# Mutating a minibinder against a DUF306 protein

The target is a DUF306 domain-containing protein from the Bacteroidota/Chlorobiota group.

Target sequence: MTFPAGRFALLALAFIVAGCSGPGASGGGVLLAGSSWSLERIVYPTGEVARGSGETVAFGADGSLSIASCNTCQGRYRMRGATLSVEEGLGCTRMACPTDAVQLEQFFATDVSVRRDGSYLIVTPEVEAGAASGAPQLILLPTQAPTASN

Starting binder sequence: SERERLEKKVKLGVFLYLKKPSEEVFNILYEYMKMLGLSPKEFKKLLKKKLREILDDAGQEMSKAEVNEIVNQIMRDVFEANGDSSAEKYLGPD

Co-folded model of the target and the binder:
Amino acid sequence: MTFPAGRFALLALAFIVAGCSGPGASGGGVLLAGSSWSLERIVYPTGEVARGSGETVAFGADGSLSIASCNTCQGRYRMRGATLSVEEGLGCTRMACPTDAVQLEQFFATDVSVRRDGSYLIVTPEVEAGAASGAPQLILLPTQAPTASN
Amino acid sequence: SERERLEKKVKLGVFLYLKKPSEEVFNILYEYMKMLGLSPKEFKKLLKKKLREILDDAGQEMSKAEVNEIVNQIMRDVFEANGDSSAEKYLGPD
């Protein structure tokens, strides 16, 4: 007669995978300079989605900002960490827009936070920190290059 | 200034309301009113100003009556969602 049976069966926890996941996939800043993005969708806090229809945002390496929507807009941007600010406002055309137009430039009226998630750029207008506060998310993809070589 | 920064947030909130009214937007707008220290009357005036700015940005024309109607609806939505009856005389029939 040997040993208590309970000692063999209770060591099934050999798969302790502590600390596998690292925080901060994007380390506080997103490199935007020289990049161009197309709006894929807007996700509202309710879960409702508005699809993009050709709207774009371009971040010049020289600090220029270009937004093409119903109107086209030009301005300048500055990054502080993950926060993007539009300096001195945007100069926009004033074409009459359909009521369902995205008007992408309006989402940049305040500071926005910016992060990468895989191929996506996620842009979130800053709202006040609050327990129930929510803001829409702009989900953007890189603007596709012309169908030249790969 | 901080006041100018908060007023830009009110403009964003009005814009989001026009795109997709929701309880989240009503709560954001109500919070901005409180942070700005505005009375319901002052808030209604600010909403009207920001709505006109948005319409101008979009090259849209809208009558005074239509602007007032939209602003009254924003006021109703914001105050009702937050259980605040203090604006009742400014929710008026339109």

All structures and binding effects described here were predicted by computer, and none was measured in an experiment.

## Step 1: Lys20Glu and Ile28Val

This pair ranked far worse than the starting design, which remained the template. The binder's loop residue Lys20 had rested against target Tyr44 and formed a salt bridge with target Glu48, while Ile28, on binder helix 2, had touched target Val127. The variant could not be placed reliably on the target. Glutamate would bring a negative charge toward Glu48 and valine would shorten the reach to Val127, so either could have been responsible.

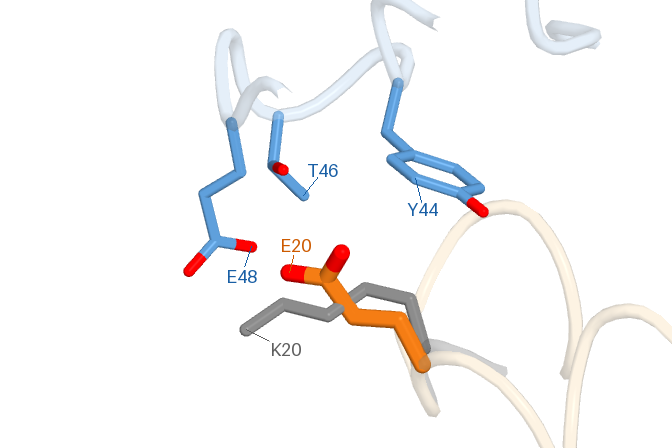
Lys20Glu overlaid on the template's pose near target Tyr44, Thr46 and Glu48, with the old side chain in gray, the new one in orange and target residues in blue. Here and below, any dashes link polar atoms that lie close in one sampled model; the text follows the consensus of the predictions, so the two can differ.

## Step 2: Lys20His and Ile28Leu

Computed binding went up sharply, and both mutations entered the template. His20 gave up the salt bridge but still lay against target Tyr44 and Glu48. Leu28 kept the contact with target Val127, and binder Leu16 picked up one with Tyr44. A compact ring and a differently branched hydrophobic side chain may have let the surfaces fit more closely, though the gain cannot be divided between them.

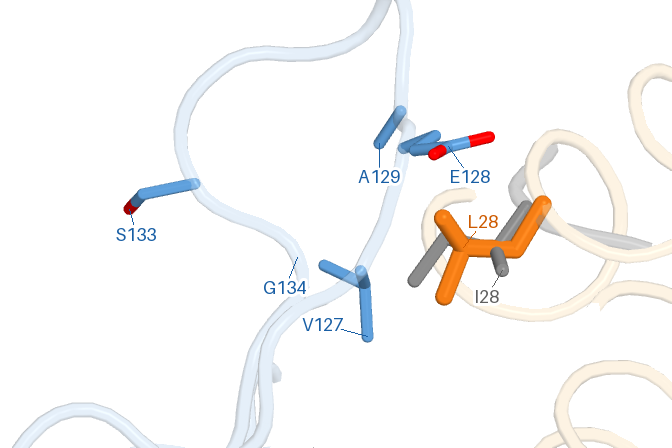
Ile28Leu beside target Val127, Glu128, Ala129, Ser133 and Gly134.

## Step 3: Leu16Tyr

Tyrosine here was predicted to bind far worse and was dropped. Leu16, on binder helix 1, had nestled against target Tyr44 and Pro136. No dependable complex emerged for the variant, which suggests that this hydrophobic spot could not accommodate a larger, rigid ring tipped with a hydroxyl.

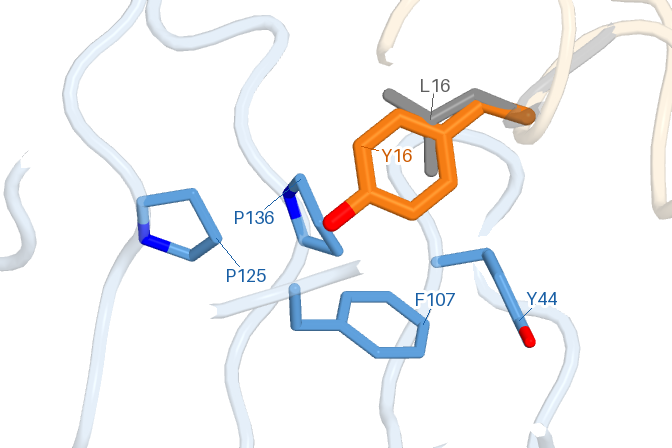
Leu16Tyr overlaid on the template's pose, with target Tyr44, Phe107, Pro125 and Pro136.

## Step 4: Asn27Ala and Asp57Asn

The variant ranked worse, so the template stood. On binder helix 2, Asn27 had only grazed target Ala131, and alanine made no lasting contact. On helix 3, Asn57 kept the backbone hydrogen bond to target Asn71 but lost the bond Asp57 had made to target Gln106. A carboxylate is a stronger acceptor than an amide, making this the likelier cause, although neither mutation was tested alone.

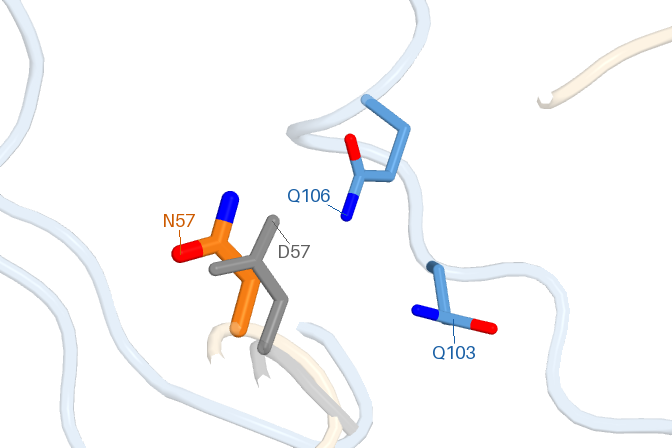
Asp57Asn with target Gln103 and Gln106.

## Step 5: Tyr32Lys and Asp56Arg

Together these sent computed binding steeply down, and neither was kept. Tyr32, on binder helix 2, had leaned on target Glu128, and binder Asp56 had paired with target Arg94 in a salt bridge. The variant's position on the target was uncertain. Arginine facing arginine could have been repulsive, and lysine would lack tyrosine's broad packing surface.

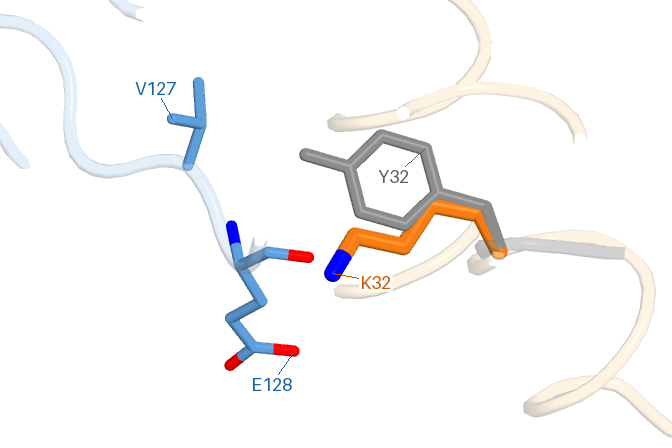
Tyr32Lys overlaid on the template's pose next to target Val127 and Glu128.

## Step 6: Lys19Asn and Glu24Lys

The result ranked far worse and was set aside. Lys19, on binder helix 1, had run along target Tyr44 and donated a hydrogen bond to the backbone of target Ala101. Glu24, on helix 2, had touched target Pro45 and Gly134. With no trustworthy arrangement to inspect, the cause is unclear. Asparagine was probably too short for both of lysine's roles, but the charge reversal at binder position 24 may also have mattered.

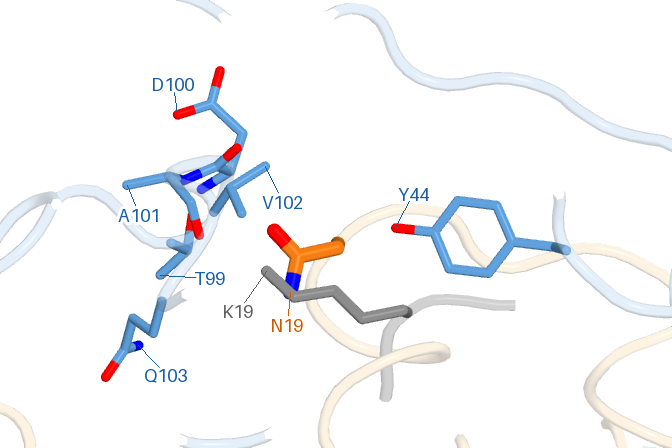
Lys19Asn near target Tyr44 and the stretch from Thr99 to Gln103.

## Step 7: Lys19Gln and Ala58Ser

This combination was predicted to bind much worse, leaving the template unchanged. Binder Gln19 only brushed target Tyr44 and Ala101, losing lysine's hydrogen bond. Binder Leu16 also lost Tyr44, although His20 gained a hydrogen bond to target Glu48. On helix 3, Ser58 preserved alanine's packing and backbone hydrogen bond with target Cys97. The contacts therefore pointed toward the loss of lysine's long, charged side chain.

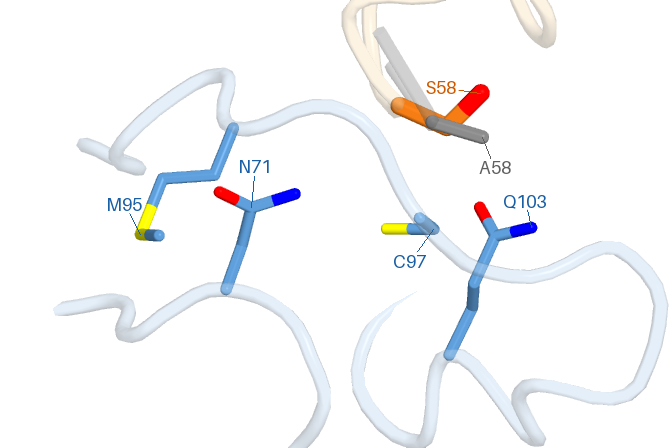
Ala58Ser with target Asn71, Met95, Cys97 and Gln103.

## Step 8: Lys9Asn

Computed binding fell a long way, and lysine stayed. From binder helix 1, Lys9 had formed a salt bridge with target Glu128. The shorter, neutral asparagine merely rested on target Thr110, and a new contact between binder Leu28 and target Gly134 did not compensate. The position seemed to need lysine's reach, its charge or both.

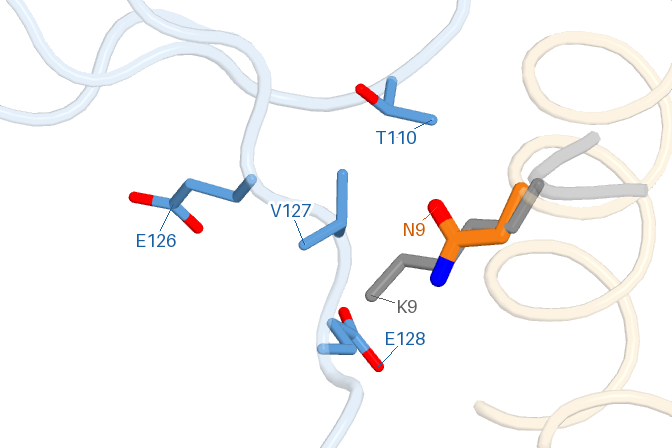
Lys9Asn among target Thr110, Glu126, Val127 and Glu128.

## Step 9: Asp57Glu and Ala58Ser

These two ranked better and were carried into the template. Binder Glu57 retained the backbone hydrogen bond to target Asn71 and the bond to target Gln106, while Ser58 held target Cys97 as alanine had. The unchanged contacts do not explain the gain, though a longer acidic side chain might meet Gln106 at a more comfortable angle. Serine's presence here also strengthened the suspicion that Lys19Gln had caused the drop in step 7.

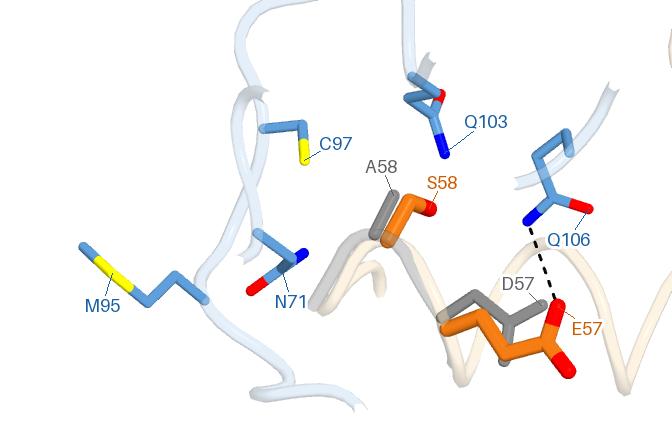
Asp57Glu and Ala58Ser alongside target Asn71, Met95, Cys97, Gln103 and Gln106.

## Step 10: Leu16His and Glu24Ile

The pair was predicted to bind far worse and went no further. In the template, binder Leu16 sat against target Tyr44 and Pro136, and binder Glu24 against target Ser133. The variant found no convincing placement. Like tyrosine, histidine would put a polar ring into a site apparently suited to leucine, but a contribution from Ile24 cannot be excluded.

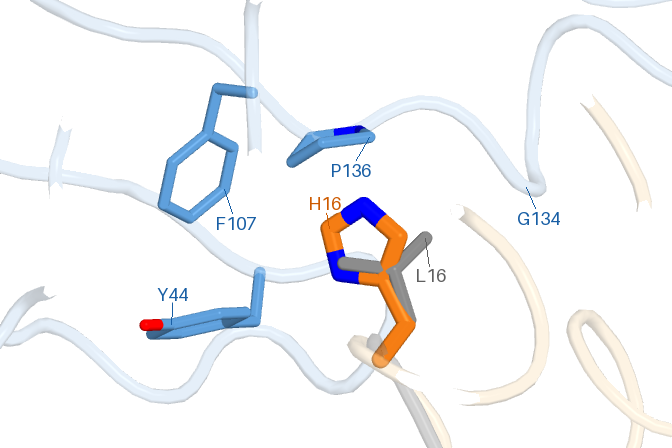
Leu16His overlaid on the template's pose, with target Tyr44, Phe107, Gly134 and Pro136.

## Step 11: His20Lys and Lys89Gly

Computed binding went down heavily, so both were discarded. Lysine at binder position 20 restored the salt bridge with target Glu48 but lost histidine's contact with target Tyr44. On binder helix 2, Glu24 shifted from target Ser133 to Pro45, and Glu31 reached target Ala129. Binder loop position 89 had no stable contact before or after. Packing on Tyr44 may have been worth more than the charge pair, although glycine could have affected the binder indirectly.

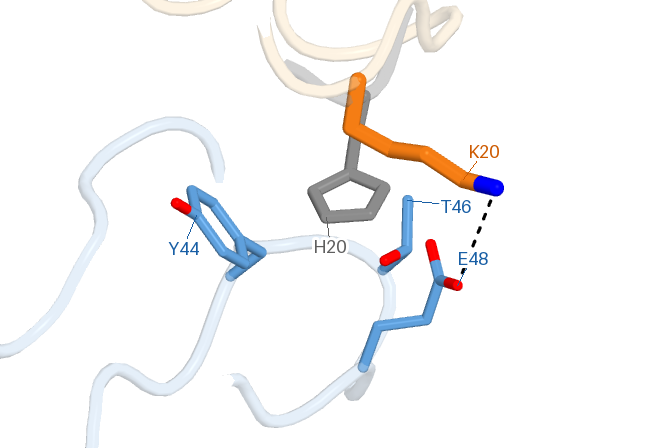
His20Lys beside target Tyr44, Thr46 and Glu48.

## Step 12: Gly13Leu

This mutation ranked better and joined the template. Gly13, on binder helix 1, had made no consistent contact, and leucine only skimmed target Val127. The larger changes were nearby. Binder Leu12 gained target Phe107, and Lys9 traded its Glu128 salt bridge for hydrogen bonds to target Thr110 and the Glu126 backbone. Binder Arg5 lost its salt bridge to Glu128 too. Leucine favors helices more than glycine does, so it may have steadied or reseated helix 1. Evidently Lys9 could serve without that particular charge pair.

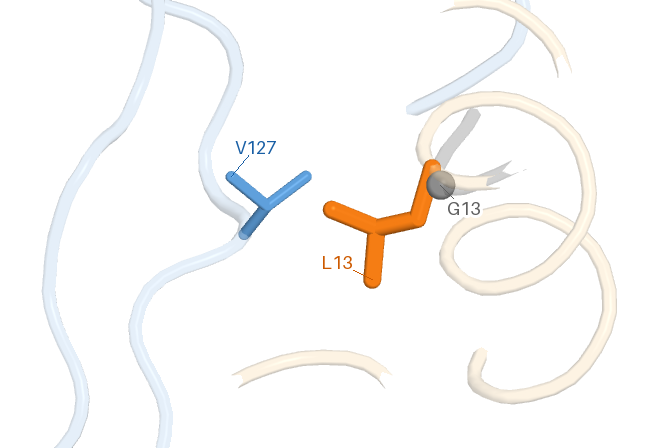
Gly13Leu next to target Val127.

## Step 13: His20Glu and Leu28Ser

A far worse ranking kept these out of the template. Binder Glu20 still touched target Tyr44 and gained a hydrogen bond to Thr46, but it sat close to the like charge of Glu48. Binder Leu28 had spread across target Val127, Glu128 and Ala132 through Gly134, whereas serine scarcely reached Val127 and Ala129. Contacts on helix 1 shifted as well, with Leu12 leaving target Phe107 and Pro125. Repulsion and lost packing were both plausible causes.

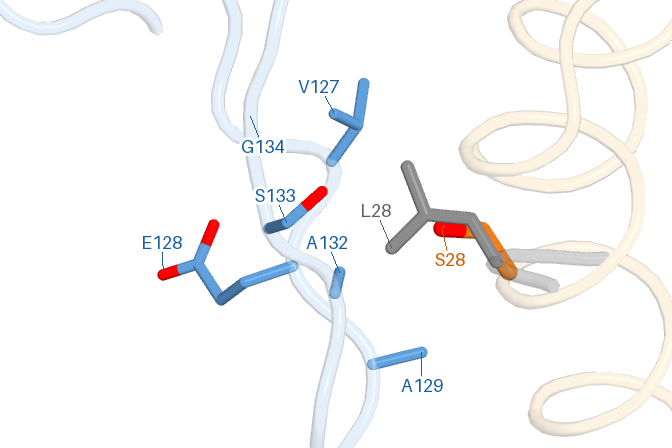
Leu28Ser with target Val127, Glu128, Ala129, Ala132, Ser133 and Gly134.

## Step 14: Ser22Gln

Glutamine was predicted to bind worse and was not retained. Binder loop residue Ser22 had lightly touched target Pro45 and Thr46. Gln22 pressed more fully on Thr46, and binder His20 gained a hydrogen bond to target Glu48. However, binder Lys9 lost its bond to target Thr110, Leu12 lost Phe107 and Lys19 lost Tyr44. Extra bulk at this edge may have nudged helix 1 out of place.

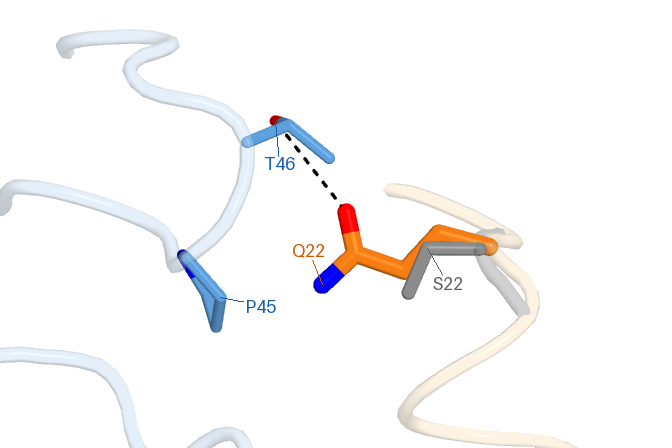
Ser22Gln beside target Pro45 and Thr46.

## Step 15: Asp56Met

Computed binding was essentially unchanged, and the template kept aspartate. On binder helix 3, methionine replaced the salt bridge to target Arg94 with packing against the same residue. Arginine's long side chain offers a surface as well as a charge, so one interaction may have substituted for the other.

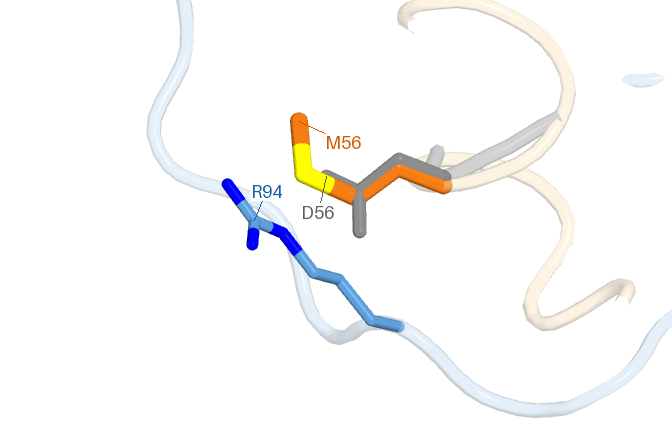
Asp56Met with target Arg94.

## Step 16: Leu28Lys

The variant ranked worse and was rejected. Of leucine's broad contact with the target loop, binder Lys28 kept only Val127. Binder Tyr32 gained a hydrogen bond to the target Glu128 backbone and Ser58 packed against Cys97, but Lys9 lost its bond to Thr110, Leu16 lost Phe107 and Glu24 lost Pro45. A flexible, charged side chain apparently filled this space less well than leucine.

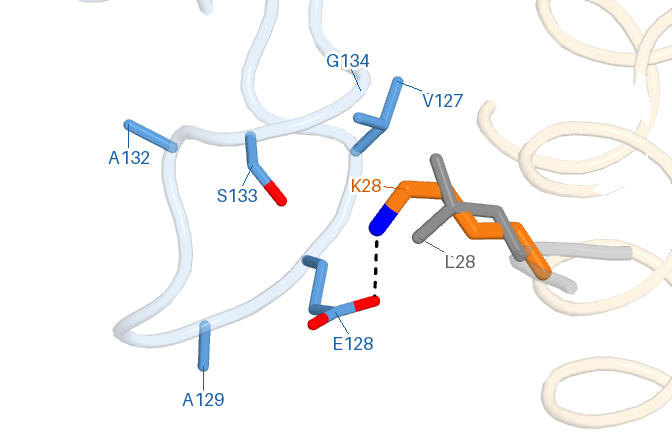
Leu28Lys near target Val127, Glu128, Ala129, Ala132, Ser133 and Gly134.

## The final design

The best design was the template from step 12, carrying Gly13Leu, Lys20His, Ile28Leu, Asp57Glu and Ala58Ser. It was predicted to bind far better than the starting design, with a confidently modelled interface.

Final binder sequence: SERERLEKKVKLLVFLYLKHPSEEVFNLLYEYMKMLGLSPKEFKKLLKKKLREILDESGQEMSKAEVNEIVNQIMRDVFEANGDSSAEKYLGPD

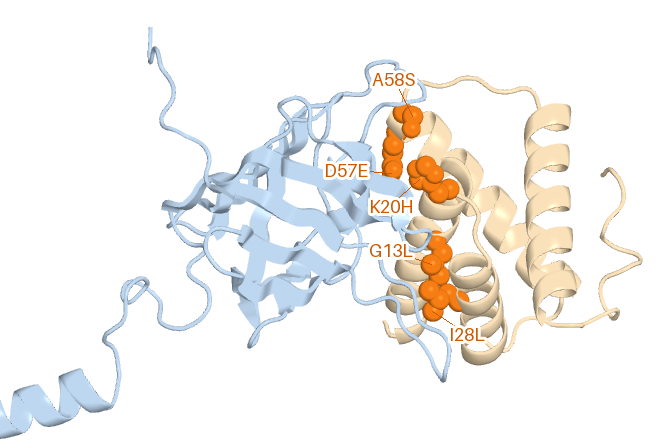
The final complex, with the target in pale blue, the binder in pale orange and side chains that differ from the start as orange spheres.

## What this target wants from a binder

The predictions favor a hydrophobic face on binder helix 1, with Leu12, Phe15 and Leu16 gathered around target Phe107. Leucine suited position 16, where variants with polar rings fared badly, and it improved on glycine at 13. Long, positive lysines were preferred at binder positions 9 and 19, where they donated hydrogen bonds to target Thr110 and to backbone groups.

In the following binder loop, the models favor histidine at 20, against target Tyr44 and Glu48, and a small serine at 22. On helix 2, they favor leucine at 28 to cover the target loop from Val127 to Gly134, with Tyr32 alongside. On helix 3, an acidic residue at 57 suited target Gln106, and a small residue at 58 sat against Cys97, with the final serine also bonding to Gln103. Binder position 56 accepted either aspartate or methionine against target Arg94.

The predictions argue against shortening the two lysines, enlarging position 22, or putting a small or charged residue at 28. Like charges facing target Glu48 or Arg94 also looked unfavorable, though they were tested only in paired mutations. Overall, the models favored well-fitted packing and hydrogen bonds over preserving every salt bridge.